# Mutating a minibinder against a Neisseria DUF2513 domain-containing protein

The target is a DUF2513 domain-containing protein from Neisseria: MKRGWDLIREILTALEEADGTDVRLMAKDFPDWPSESVSYHLWLLIQSGLIVGRCNHDMPRKGFQCYGVCMTWTGQEFLAAVRSDTAWKKIKTLLKNKAVDLSYESIKSAALEALKSSF

The starting binder: SAAEMQRFAEKTFFRLQRYAREEEREAEREAAEEGEDDGEREERARRREEVNQQVAKAAEPISQILSAMSRASSQ

Co-folded model of the target and the binder:
């Protein structure tokens, strides 16, 4: 399984932990990951409504760069739900059962399942 | 917890506010530069509108949370 879901958790955690109001997290802030991978995952999170941010293009291509400013309410609920190893395992199982890779639809589905778990 | 929810909502509100202000300042600096063509002006306007729409959409549930917390604390 790709480590893309781990990167999503790292991005959301970094946005939660960042200090102050002047926050724009981007690929350089995640040096353990390939820059293009970070930009791609930031884009997915923006498109799925889990974070606020911008990209220099409408979709991934050569030279693609994005930054994240903060989580939305949905992003916070998702992060809260996936911090539990048990909840995270359940979400990964549901995503596998739906036969999906990282995509706009799979992130949206995971966020909906996380919201159900909060209630 | 209610305290964690309030901290998140306050932090997020100020980040959104800062983001909107900084994008406005960047747009103003770009508008002051010599040699801007119509395409660049249109792109700047699109960026400002995009940021404003993102901020407004993200701020709506945050404002609801902050309003609910204010009512609860005044009782």
């Amino acid at each position: 399984m790709k480590r893309g879901w781990d990167l999503i958790r790292e991005i959301l955690t970094a946005l939660e932990e960042a200090d102050g109001t002047d926050v724009r997290l981007m690929a350089k802030d995640f040096p353990d990951w390939p820059s293009e991978s970070v930009s791609y995952h930031l884009w997915l999170l923006i498109q799925s409504g889990l974070i606020v941010g911008r990209c220099n293009h409408d979709m991934p291509r050569k030279g693609f760069q994005c930054y994240g400013v903060c989580m939305t309410w949905t992003g916070q609920e998702f992060l809260a739900a996936v911090r539990s190893d048990t909840a995270w395992k359940k979400i990964k199982t549901l995503l596998k059962n739906k036969a999906v890779d990282l995509s706009y639809e799979s992130i949206k589905s995971a966020a909906l399942e996380a919201l159900k778990s909060s209630f | 917890s209610a305290a964690e929810m309030q901290r998140f909502a306050e932090k997020t509100f100020f980040r959104l506010q800062r983001y909107a202000r900084e994008e406005e300042r960047e747009a103003e600096r770009e508008a002051a530069e010599e040699g801007e063509d119509d395409g660049e002006r249109e792109e700047r306007a699109r960026r400002r509108e995009e940021v404003n729409q993102q901020v407004a959409k993200a701020a709506e549930p945050i404002s609801q949370i902050l309003s609910a917390m204010s009512r609860a604390s005044s009782q």

All structures and binding effects here are predicted by computer, and none has been measured.

## Round 1

Binder Glu26 has no steady partner, while Arg47 lies against the target's like-charged Arg54. What does Glu26Gln + Arg47His do?

The pair is predicted to be neutral, so the starting design stays. His47 packs against target Arg54 and hydrogen-bonds to it, but easing the repulsion apparently brings little net gain.

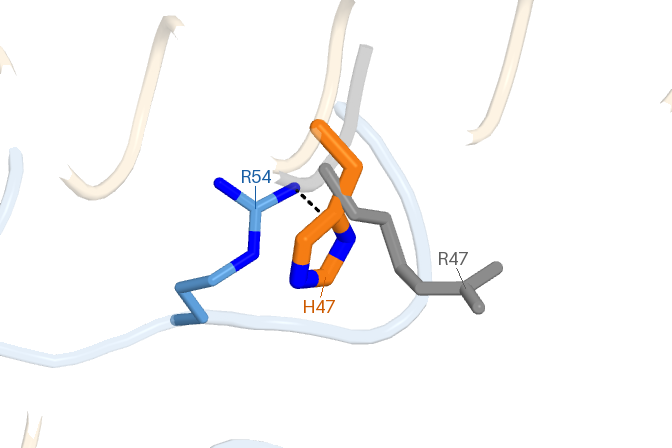
Arg47His, with the old side chain gray, the new one orange and target Arg54 blue. Each close-up shows one of several predicted models, with close polar atoms joined by dashes; the text follows the consensus of the predictions, so the two can differ.

## Round 2

Binder Arg15 hydrogen-bonds to the target backbone at Leu15, Ala18 and Gly20. Binder Glu23 bonds with target Arg24 and Tyr67, and Pro61 rests on target Trp73. How does Arg15Met + Glu23Ala + Pro61Leu fare?

Predicted binding is far weaker, with no reliable placement of the binder. Methionine cannot supply arginine's hydrogen bonds, a plausible cause, though any of the three could contribute.

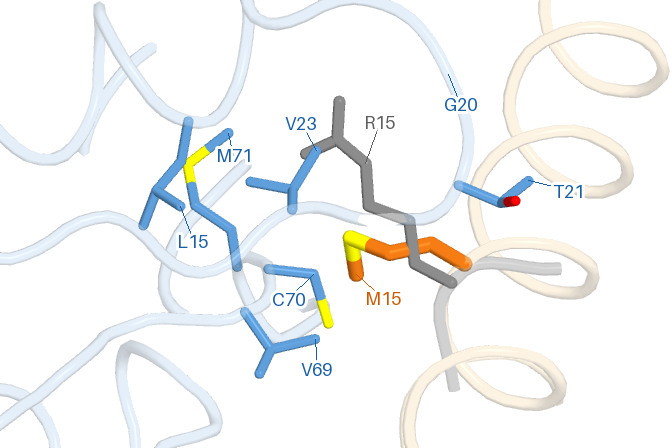
Arg15Met overlaid on the earlier pose, near target Leu15, Gly20 and Thr21.

## Round 3

What about Arg18Ala + Glu23Tyr + Glu26Gln? Binder Arg18 and Glu23 form salt bridges with target Asp22 and Arg24 respectively, while Glu26 makes no lasting contact.

The modelled interaction gets much weaker, and no convincing complex emerges. Removing both charge pairs along one target loop may be too costly.

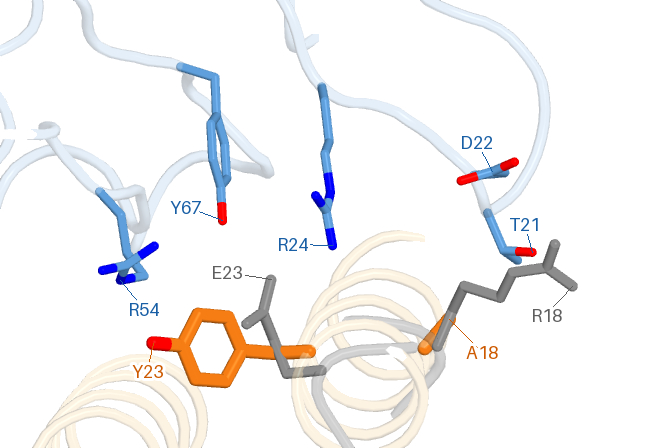
Arg18Ala + Glu23Tyr overlaid on the earlier pose, near target Asp22, Arg24 and Tyr67.

## Round 4

Binder Phe8 nestles against target Met71, Trp73 and Gln76, and Arg47 against target Arg54. What follows from Phe8Met + Arg47Gln?

This is predicted to weaken binding greatly, leaving the docking uncertain. Since position 47 has tolerated histidine, suspicion falls on Phe8Met: flexible methionine may substitute poorly for a flat ring.

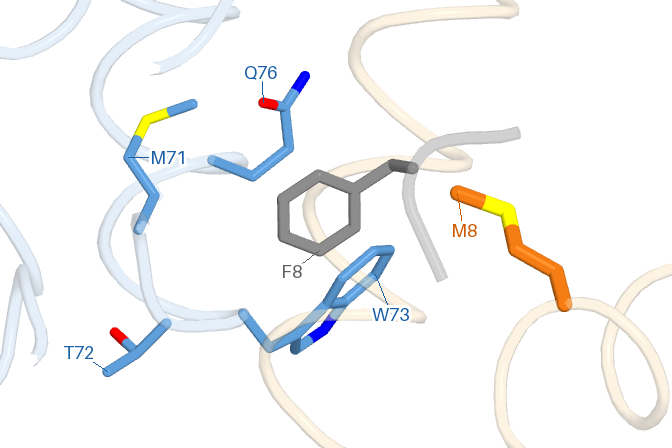
Phe8Met overlaid on the earlier pose, near target Met71, Trp73 and Gln76.

## Round 5

And Phe8Arg + Glu23Lys + Arg47His, which replaces the binder's partners for target Trp73, Arg24 and Arg54?

The variant is far inferior by the score and finds no dependable pose. Likely reasons are a charge in a hydrophobic patch and a lysine facing the target's positive Arg24.

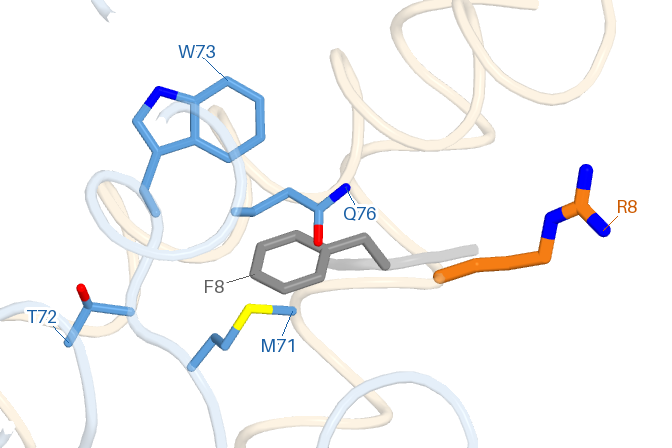
Phe8Arg overlaid on the earlier pose, near target Met71, Trp73 and Gln76.

## Round 6

Binder Leu16 touches target Val52 and Cys70, Gln54 hydrogen-bonds to the backbone of target Gly53, and Ile65 meets target Trp73. Where does Leu16Asp + Gln54Pro + Ile65Met lead?

It is predicted to be strongly deleterious, with no trustworthy arrangement of the chains. Aspartate may bury a charge and proline may disrupt the second helix, but the effects cannot be separated.

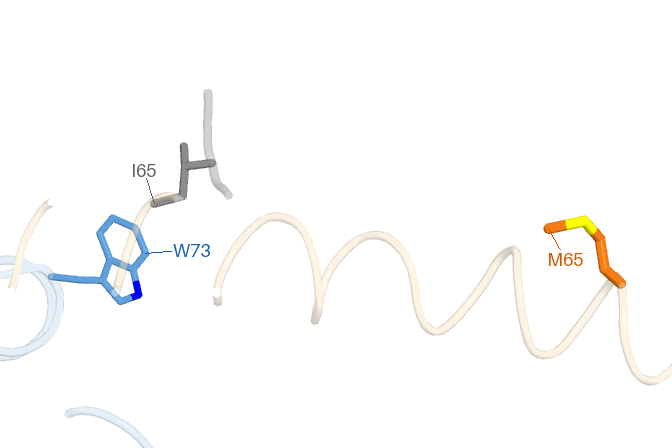
Ile65Met overlaid on the earlier pose, beside target Trp73.

## Round 7

Besides bonding to backbone, binder Arg15 packs against target Thr21, Val23, Val69 and Cys70. Binder Val51 only grazes target Arg54. What would you expect of Arg15Tyr + Val51Tyr?

Predicted binding is much weaker, and the binder's position is unresolved. Tyrosine offers bulk but probably cannot reproduce arginine's fan of hydrogen-bond donors.

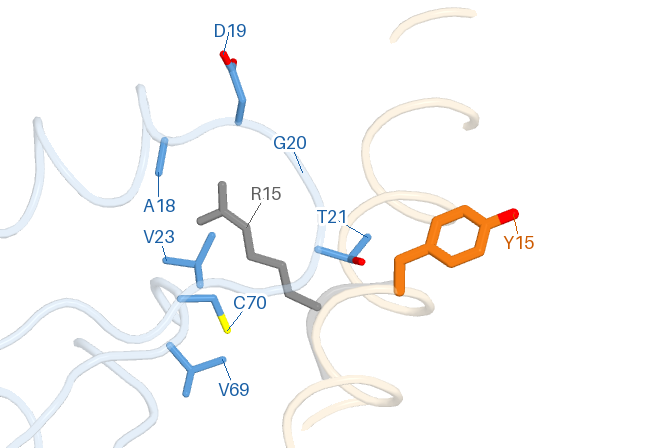
Arg15Tyr overlaid on the earlier pose, near target Ala18, Gly20 and Val69.

## Round 8

Arg15Met + Glu26Leu + Arg47Lys changes the binder's backbone-bonding arginine, an unengaged glutamate and the neighbor of target Arg54. Which way does it go?

The modelled interaction becomes far weaker, without a credible pose. Lysine preserves the charge at 47, so the loss of binder Arg15 is the likeliest cause.

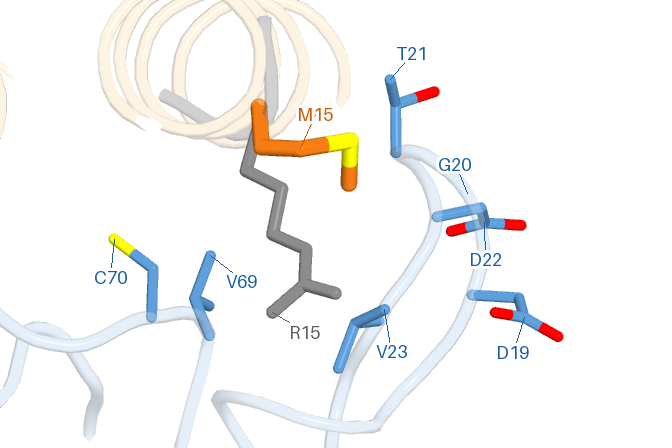
Arg15Met overlaid on the earlier pose, near target Gly20, Val23 and Cys70.

## Round 9

What happens with Phe8Lys + Arg47Val, which replaces the ring on target Trp73 and the arginine beside target Arg54?

The pair is predicted to weaken binding sharply, and no clear docking remains. Every Phe8 replacement so far accompanies a large loss, suggesting that the ring matters, although none is tested alone.

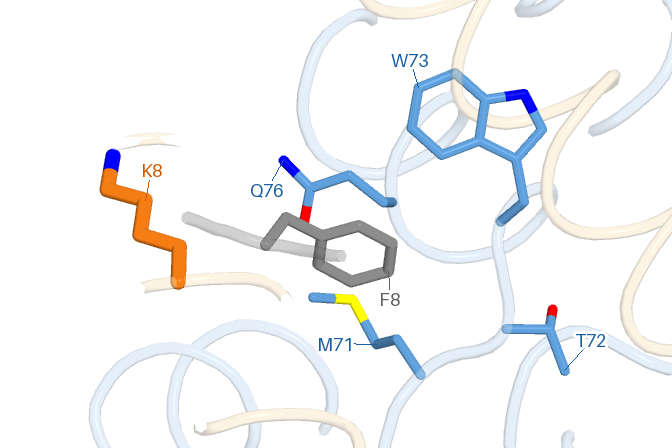
Phe8Lys overlaid on the earlier pose, near target Met71, Trp73 and Gln76.

## Round 10

Binder Arg18 pairs with target Asp22, while Tyr19 lies on target Val52, Arg54, Tyr67 and Val69. How does Arg18Gln + Tyr19Phe compare?

Predicted binding is about the same, and the start remains the best design so far. Gln18 loses the salt bridge but keeps its packing; Phe19 retains its neighbors and adds target Gly53. Binder Glu23 gains a bridge to target Arg54, perhaps compensating.

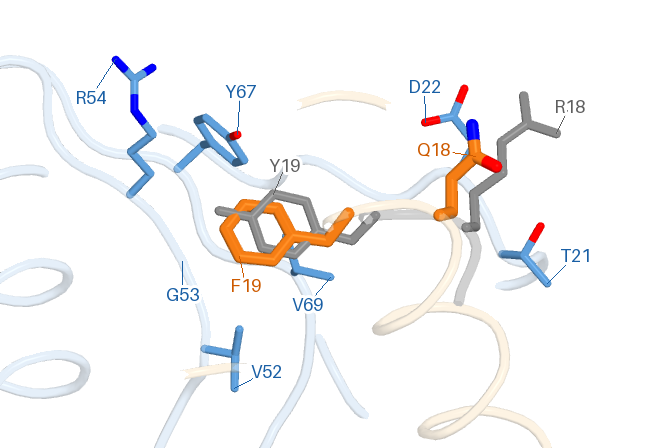
Arg18Gln + Tyr19Phe near target Asp22, Val52, Gly53 and Tyr67.

## Round 11

Binder Glu4 has no stable contact, and Phe14 leans on target Thr21. What comes of Glu4Ser + Phe14Arg?

Predicted binding is stronger, and both mutations carry forward. Ser4 stays unengaged and Arg14 still touches target Thr21. Binder Lys11 gains a hydrogen bond to the backbone of target Ala18, but that also appears in neutral round 1, so the contacts explain little. A more positive binder may suit the target's nearby acidic residues.

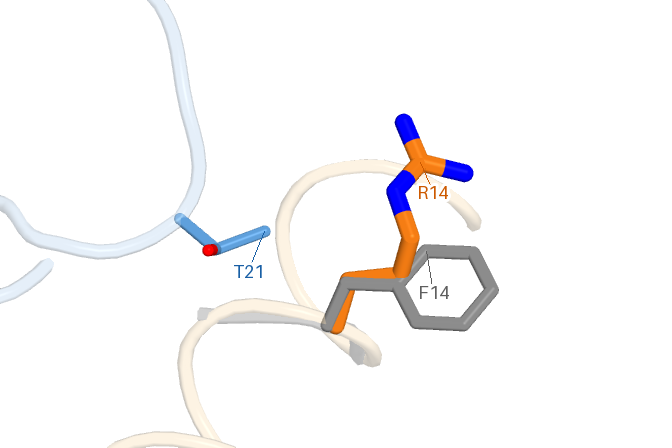
Phe14Arg beside target Thr21.

## Round 12

Binder Tyr19 now hydrogen-bonds to target Tyr67, Ala27 has no regular partner, and Arg47 touches target Arg54. What does Tyr19Phe + Ala27Ile + Arg47Trp bring?

The modelled interaction gets stronger, making this the best design so far. Phe19 covers target Val52, Gly53, Tyr67 and Val69, while Ile27 remains unengaged. Trp47 lies against target Arg54, whose salt bridge shifts from binder Glu50 to Glu23. An aromatic face suits a cation, so Trp47 may help, though no variant isolates it.

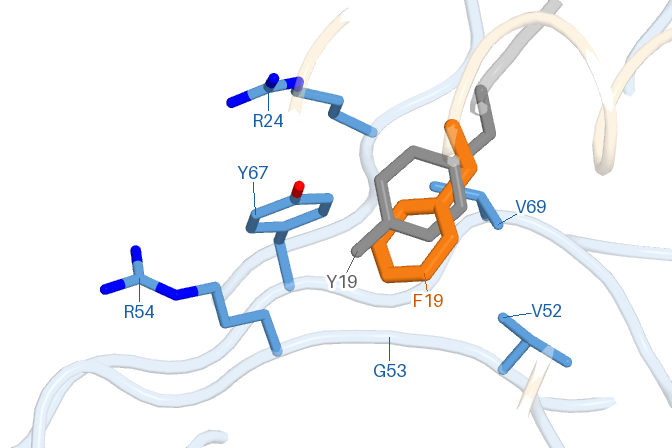
Tyr19Phe near target Val52, Gly53, Tyr67 and Val69.

## Round 13

With binder Trp47 on target Arg54 and Pro61 on target Trp73, what is the effect of Trp47Gln + Pro61Trp?

It is predicted to be highly deleterious, and the binder cannot be placed reliably. The ring at 47 is gone, and tryptophan may crowd the spot where compact proline fits, as leucine may in round 2.

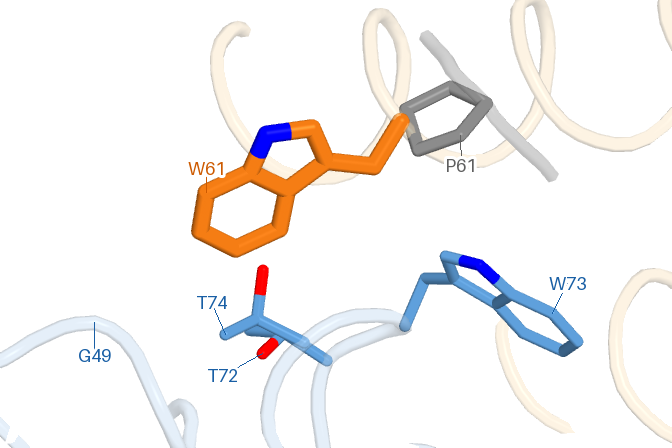
Pro61Trp near target Gly49, Thr72, Trp73 and Thr74.

## Round 14

Binder Thr12 touches target Cys70, Arg14 touches target Thr21, and Arg15 bonds to the target backbone, now including Val69. How about Thr12Glu + Arg14Met + Arg15Leu?

Predicted binding is far weaker, with no well-defined complex. Leucine cannot make those bonds, and the shift toward negative charge probably suits the acidic target loop poorly.

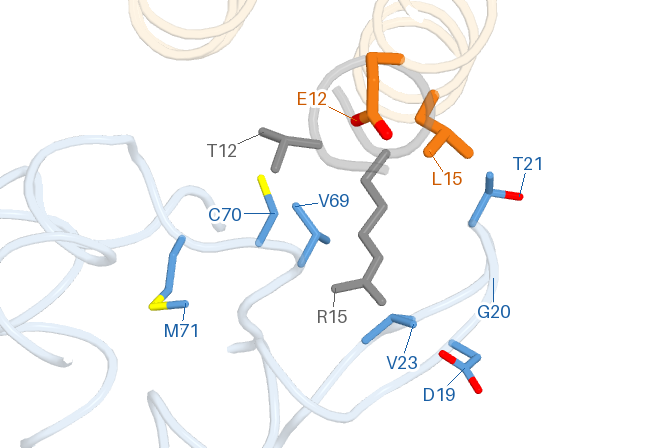
Thr12Glu + Arg15Leu overlaid on the earlier pose, near target Gly20, Val69 and Cys70.

## Round 15

Binder Arg7 lacks a steady contact, Thr12 and Leu16 share target Cys70, and Leu16 also reaches target Val52. What might Arg7Leu + Thr12Tyr + Leu16Val do?

By the score it is far inferior to the best design so far, and its pose is uncertain. Tyrosine may be too large at 12, and valine too short at 16.

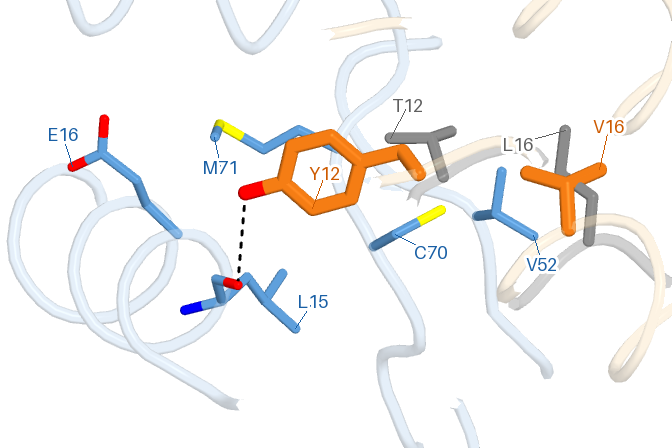
Thr12Tyr + Leu16Val near target Val52, Cys70 and Met71.

## Round 16

Binder Lys11 hydrogen-bonds to the backbone of target Glu16 and Ala18, while Ala32 has no consistent partner. What results from Lys11Arg + Ala32Arg?

The pair is predicted to weaken binding and is not kept. Arg11 trades the backbone bonds for a salt bridge with target Asp19. Binder Phe8 loses target Met71, and binder Arg15 loses its packing on target Ala18 and its bond to target Val69. The new bridge may pull the helix out of position.

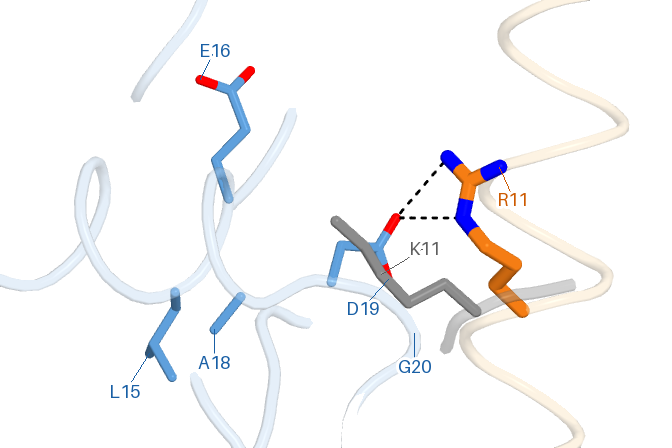
Lys11Arg near target Glu16, Ala18 and Asp19.

## What the predictions favor

The best design overall comes from round 12 and carries Glu4Ser + Phe14Arg + Tyr19Phe + Ala27Ile + Arg47Trp. Its interface is confidently modelled, and predicted binding is far stronger than at the start.

Its sequence: SAASMQRFAEKTFRRLQRFAREEEREIEREAAEEGEDDGEREERARWREEVNQQVAKAAEPISQILSAMSRASSQ

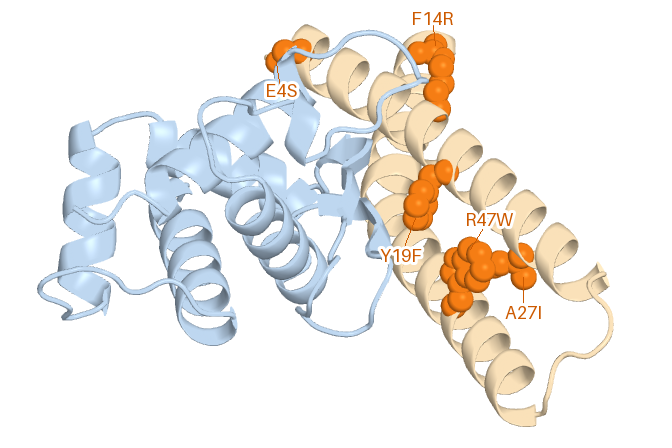
The final complex, with the target pale blue, the binder pale orange and mutated side chains as orange spheres.

What, then, does this target want? Because mutations come in groups, each preference is an inference. On the binder's first helix, the predictions favor Arg15 and Lys11 donating hydrogen bonds to the target backbone, and aromatic Phe8 against target Met71 and Trp73. They also favor small Thr12 and hydrophobic Leu16 and Phe19 over the target's Val52, Val69 and Cys70 patch.

Around that core, they favor binder Arg14 near the acidic loop and Glu23 facing target Arg24 and Arg54, while position 18 tolerates glutamine. On the second helix, they favor Trp47 against target Arg54, Gln54 bonding to the target backbone, and compact Pro61 with hydrophobic Ile65 against target Trp73.

The predictions disfavor replacing binder Arg15 or Phe8, adding bulk at 12 or 61, placing charge in the hydrophobic patches, or putting proline at 54. Even arginine for lysine at 11 deserves caution.